# Designing a Minibinder Against a DUF2249 Protein

The target was a DUF2249 domain-containing protein from Bdellovibrionales.

Target sequence: MKEFVIEAQKIEPMHRHSYIFESFDNLEGGDSLVIVNNHDPLPLLRQFGESRPNQFVDEYLEKGPNVWKLRLTKKKKEGCCGFCE

Starting binder sequence: SGEEERALRALIRSIVEDWVEYFMSELRRMGVVREEEAERLAREMQREIARLPMPGVEPERARRLVLEAAELYYEKARRRLQ

Every structure and binding effect described here was predicted by computation, not measured.

## 1. Positions 15 and 29

The first step substituted I to A at position 15 and R to Q at position 29, in the binder's first helix. I15 had rested against target H39, and R29 had formed a salt bridge with target E50. Against the starting design, the pair was predicted to give a far poorer binder and was dropped. No reliable complex emerged. Lost packing, lost charge pairing or both may have been responsible.

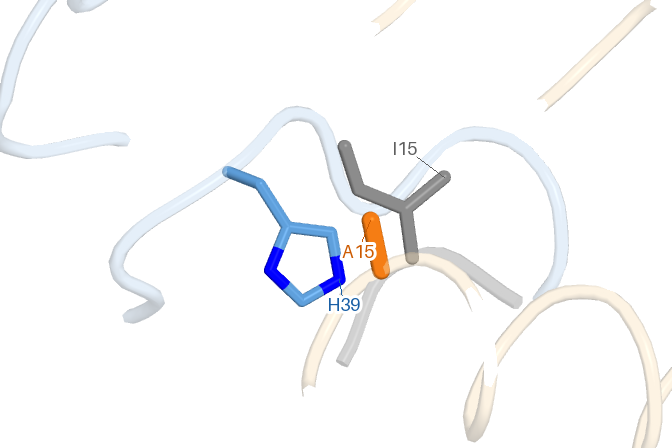
I to A at position 15 beside target H39, with the old side chain gray, the new one orange and the target residue blue. Throughout, dashed lines are the polar contacts of just the one model drawn; only those that persist from model to model count as bonds in the text.

## 2. Positions 25 and 51

Next came S to F at position 25, which had touched target Q47, and R to E at position 51, in helix 2 with no lasting contact. This variant was probably a stronger binder than the start and became the current lead. F25 lay across target Q47, E50 and S51. Binder Y22 gained packing and a hydrogen bond with target E50, while binder D18 left target P43. The ring plausibly covered surface that serine could not reach, though neither substitution was tested alone.

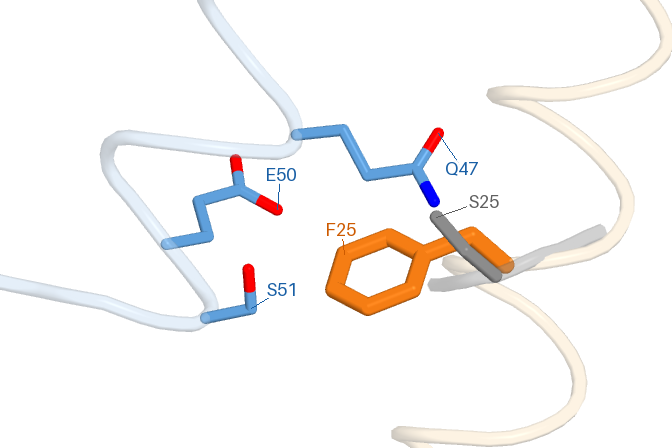
S to F at position 25, with target Q47, E50 and S51.

## 3. Positions 19 and 21

In helix 1, W to D at position 19 replaced a ring lying against target L42, P43 and R46, while E to T at position 21 altered a neighbor of target H17. The result was expected to grip far less firmly than the current lead, which stayed. It could not be placed confidently, perhaps because a small, charged aspartate suited the nonpolar patch poorly.

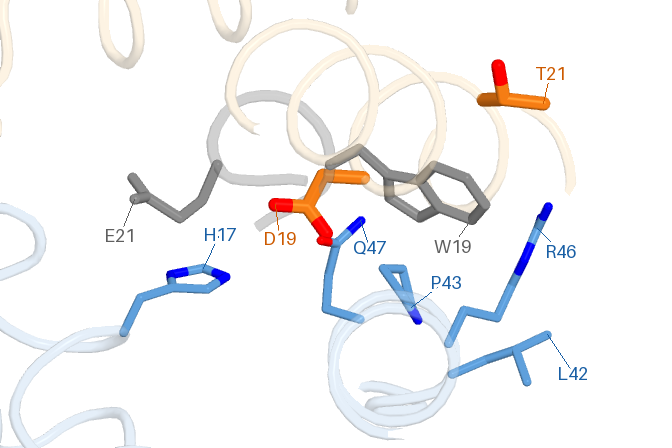
W to D at position 19 and E to T at position 21, with target H17, L42, P43 and R46.

## 4. Positions 14 and 25

This step combined S to Y at position 14 with F to S at position 25. S14 had hydrogen-bonded to target Q9, and F25 had covered target Q47, E50 and S51. The substitutions were predicted to leave a much poorer binder than the current lead and were discarded. No dependable arrangement was found. Since the starting design had docked with S25, suspicion fell on the bulky tyrosine.

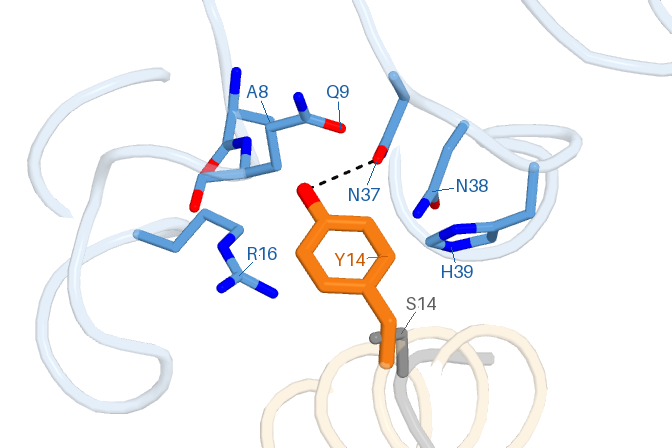
S to Y at position 14, with target Q9, R16, N38 and H39.

## 5. Positions 22 and 25

The substitutions were Y to Q at position 22 and F to E at position 25. Y22 had contacted target P43, R46, Q47 and E50, with F25 extending that surface to target S51. Versus the current lead, the variant was probably much weaker and was set aside. Its placement was uncertain. Removing both rings likely cost packing, and the new glutamate may have repelled target E50.

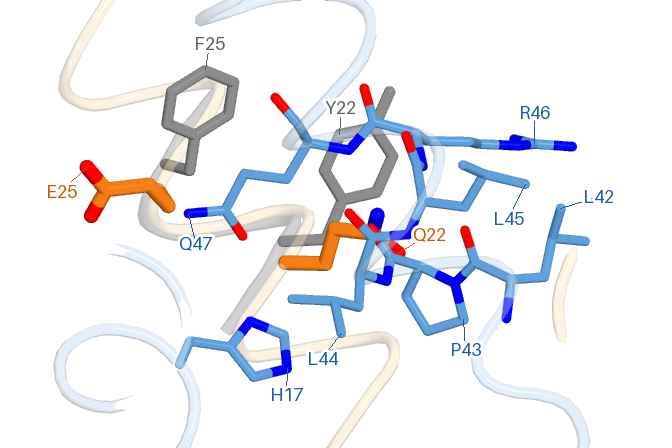
Y to Q at position 22 and F to E at position 25, overlaid on the earlier design's pose near target P43, R46 and Q47.

## 6. Positions 26 and 33

E to N at position 26 replaced an acid close to target E50, and V to D at position 33 changed a loop residue without a steady partner. The resulting binder was modelled as gripping more firmly and became the current lead. N26 only grazed target E50, and D33 made no stable contact. Binder E17 gained a salt bridge to target R16, while binder D18 and R80 met target P43 and M14, respectively. Binder E21 and E48 lost their partners. Relief of like-charge repulsion was a reasonable explanation, although D33 may have contributed.

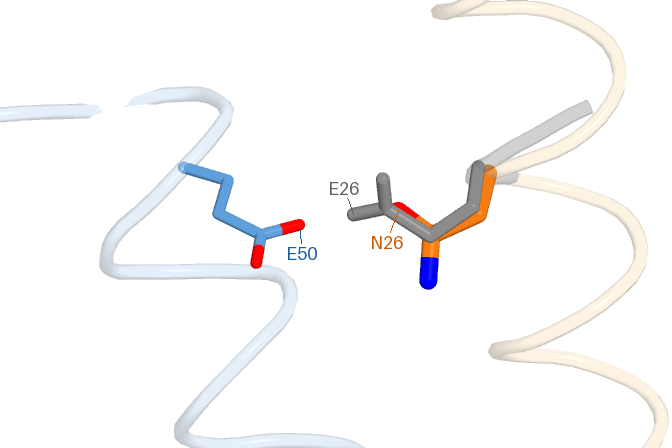
E to N at position 26, with target E50.

## 7. Positions 11 and 18

Helix 1 received L to W at position 11 and D to N at position 18. L11 had leaned on target N38. D18 had made a salt bridge with target R16, hydrogen-bonded to target H39 and touched target P43. Against the current lead, a far poorer binder was predicted, so neither was kept. No trustworthy complex formed, which could reflect tryptophan's bulk or the missing negative charge.

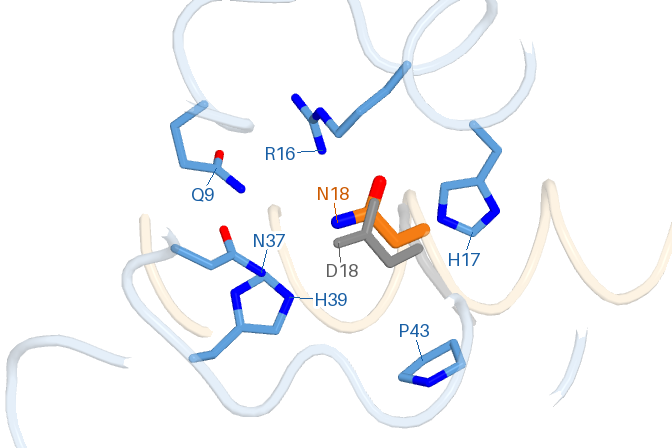
D to N at position 18, overlaid on the earlier design's pose near target R16, H39 and P43.

## 8. Positions 15 and 73

I to H at position 15 changed the residue against target H39, and Y to L at position 73, in helix 3, changed one against target P13. The variant was probably far weaker than the current lead and was dropped. Its binding geometry remained unresolved. Together with step 1, this hinted that position 15 needed a sizeable nonpolar side chain, though both tests included another substitution.

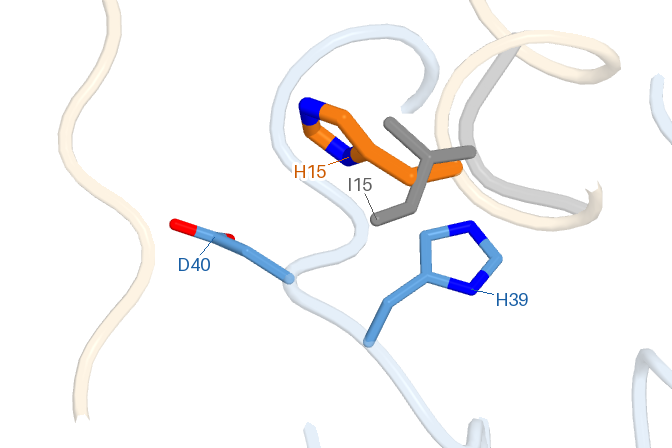
I to H at position 15, with target H39 and D40.

## 9. Positions 26 and 79

N to R at position 26, which had brushed target E50, accompanied R to E at position 79, in helix 3 without a steady contact. The pair yielded a binder expected to hold less firmly than the current lead, which remained. R26 also only brushed target E50, E79 found no partner, and binder E21 regained target H17. An opposite charge nearby had not produced a salt bridge, but the contacts did not explain the decline.

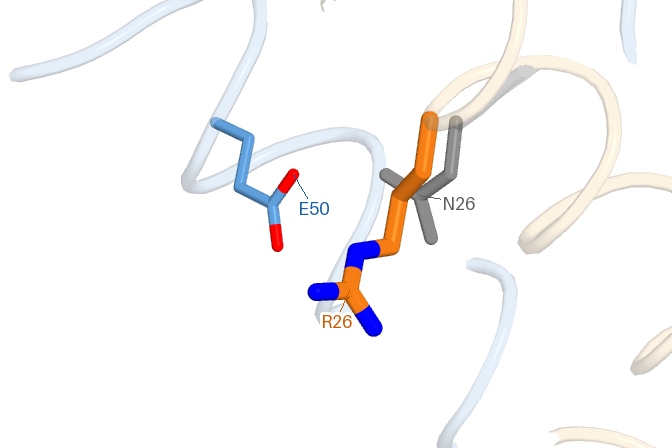
N to R at position 26, with target E50.

## 10. Positions 50 and 71

This step made A to E at position 50 in helix 2 and E to R at position 71 in helix 3. Neither original residue had engaged the target consistently. The substitutions were predicted to leave the binder far poorer than the current lead and were rejected. The new residues made no steady contacts either, so the interface offered no explanation.

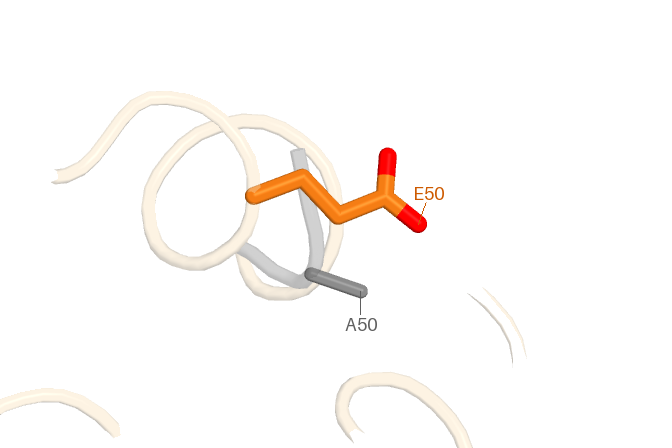
A to E at position 50, with the old binder overlaid on the new pose and no target residue close enough to draw.

## 11. Positions 73 and 79

Y to F at position 73 removed the hydroxyl from a ring touching target P13, and R to E at position 79 again changed a residue without a partner. Versus the current lead, this was probably the stronger binder, and both substitutions were carried forward. Neither new residue touched the target steadily. Elsewhere, binder E21, E48 and P55 engaged target H17, R46 and W68, respectively, while binder D18 lost its bridge to target R16 and binder R80 left target M14. The benefit may have come indirectly, through a shift in how the binder sat.

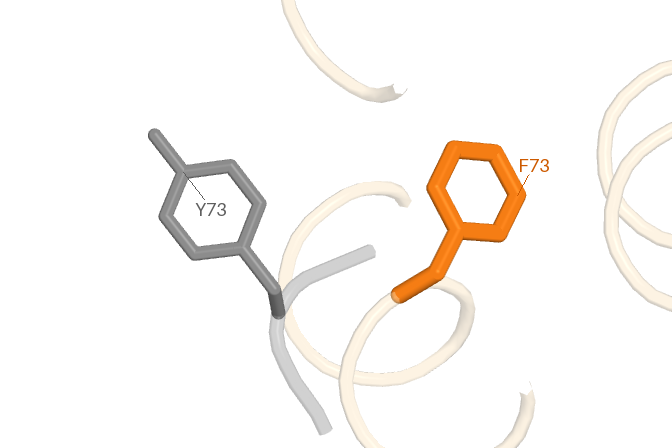
Y to F at position 73, with the old binder overlaid on the new pose and no target residue within drawing range.

## 12. Positions 26 and 76

N to R at position 26, at the fringe of target E50, returned alongside K to L at position 76, a helix 3 site without lasting contact. The computed grip was much less firm than the current lead's, and the pair was discarded. R26 now formed a salt bridge with target E50, and L76 stayed unengaged. However, binder R29 lost its packing against that glutamate, and binder P55 left target W68. Both variants containing R26 had fared worse, suggesting that another arginine beside R29 fitted poorly.

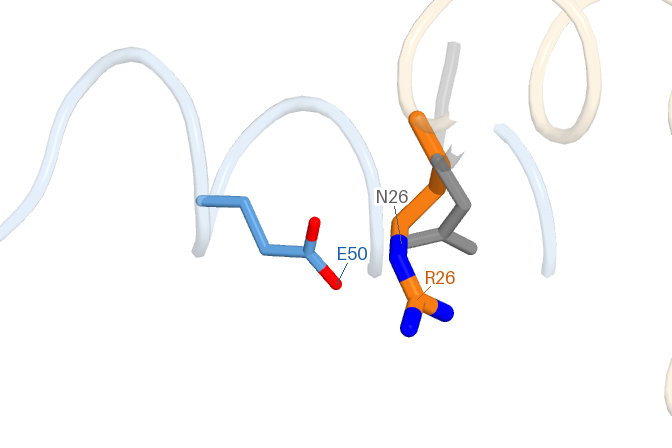
N to R at position 26, beside target E50.

## 13. Positions 11 and 55

L to R at position 11 and P to W at position 55 replaced residues resting on target N38 and W68, respectively. Against the current lead, the binder was predicted to be far poorer and was not retained. R11 touched target N38 and H39 and hydrogen-bonded to the target's N38 backbone and N66. W55 made no steady contact, and binder E44 replaced E48 opposite target R46. The added hydrogen bonds may not have repaid the cost of partly burying a charge or losing the loop's proline.

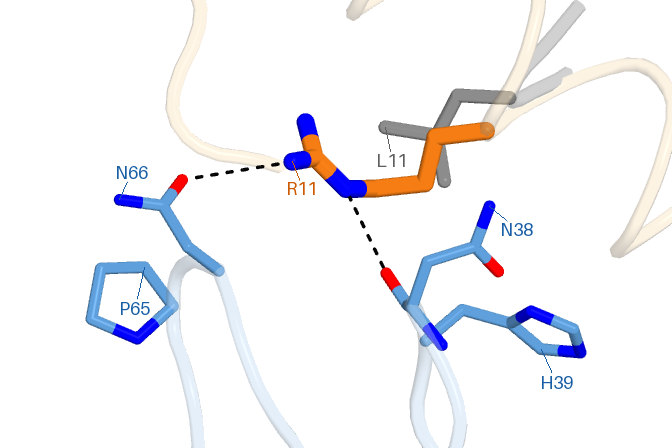
L to R at position 11, with target N38, H39, P65 and N66.

## 14. Positions 18 and 56

D to N at position 18 changed the partner of target H39 and P43, while G to V at position 56 changed a loop residue skimming target P65. The variant was probably much weaker than the current lead, which stood. As in step 7, a design with N18 had no convincing placement. This pointed toward a need for aspartate, although valine could also have strained the loop.

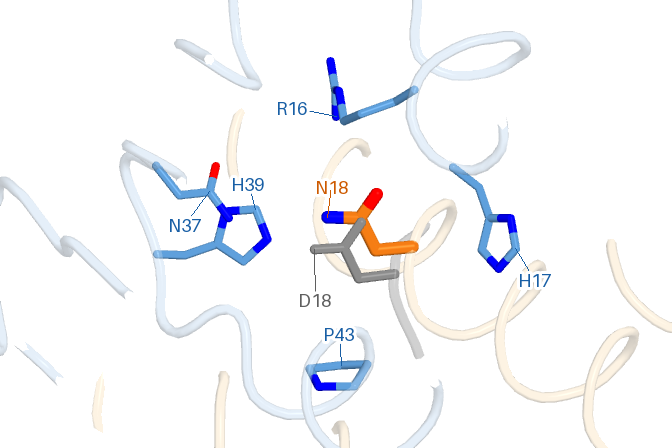
D to N at position 18, with target R16, H39 and P43.

## 15. Positions 48 and 52

E to M at position 48 replaced helix 2's salt bridge partner for target R46, and L to R at position 52 replaced a loop residue just reaching target L42. They yielded a binder expected to grip far less firmly than the current lead and were dropped. M48 settled against target D40, and R52 found no partner. Binder D18 and E44 gained salt bridges, but binder R29 and P55 lost packing, and binder R40 approached target R46. That repulsion and the lost packing plausibly outweighed the gains.

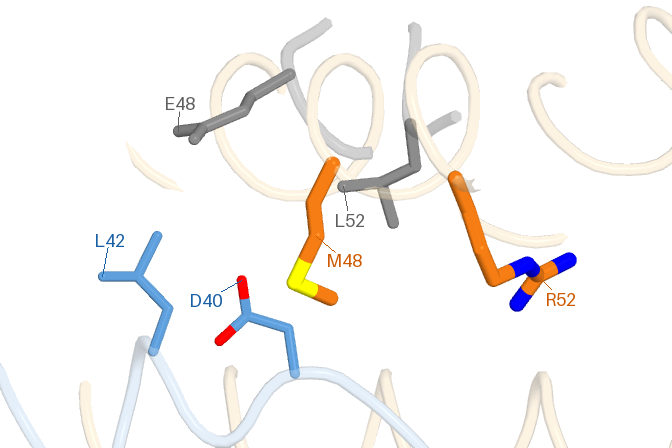
E to M at position 48 and L to R at position 52, with the old binder overlaid on the new pose near target D40 and L42.

## 16. Positions 28 and 29

In helix 1, R to E at position 28 changed a residue without steady contact, and R to K at position 29 changed one that both packed and paired with target E50. The binder was predicted to be far poorer than the current lead, which was kept. K29 retained the salt bridge without the packing, and E28 remained unengaged. Binder L11, D18 and E44 gained contacts, while binder E48 and P55 lost theirs. Arginine's broad, flat end may have mattered, though the neighboring charge reversal could not be excluded.

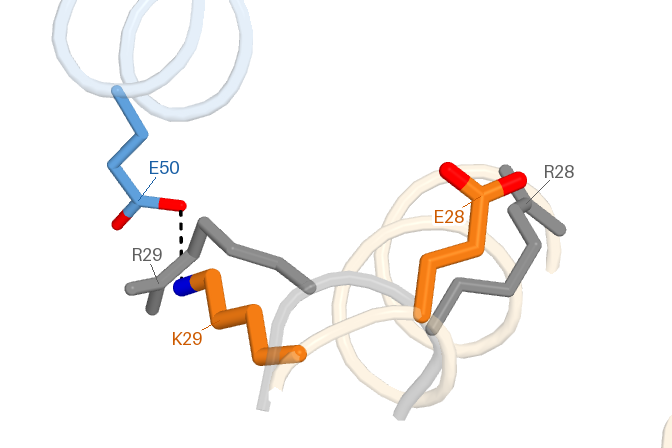
R to E at position 28 and R to K at position 29, with target E50.

## What the predictions favored

The best design carried the substitutions from steps 2, 6 and 11 and was predicted to bind far better than the start, with a confidently modelled interface.

Final binder sequence: SGEEERALRALIRSIVEDWVEYFMFNLRRMGVDREEEAERLAREMQREIAELPMPGVEPERARRLVLEAAELFYEKARERLQ

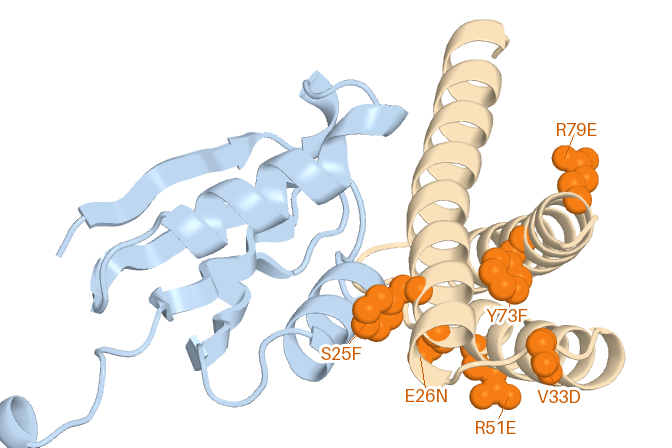
The final complex, with the target pale blue, the binder pale orange and side chains differing from the start as orange spheres.

Helix 1 carried most of the interface. The predictions favored nonpolar L11 and I15 against target N38 and H39, and aromatic rings at positions 19, 22 and 25 along the target helix from L42 to S51. Polar pairings surrounded this packing: binder S14 with target Q9, binder E17 with target R16, binder D18 with target H39, and binder R29 with target E50. Binder E21 lay against target H17. Beyond that helix, binder E48 paired with target R46, and binder P55 rested on target W68.

Because substitutions came in pairs, single-position preferences remained inferences. The predictions favored a small neutral residue at position 26 over either glutamate or arginine. They argued against stripping the helix 1 rings, enlarging positions 11 and 14, neutralizing D18, or replacing I15 or R29. They also cautioned against assuming that a new salt bridge would help, or that a site without target contacts was safe to change.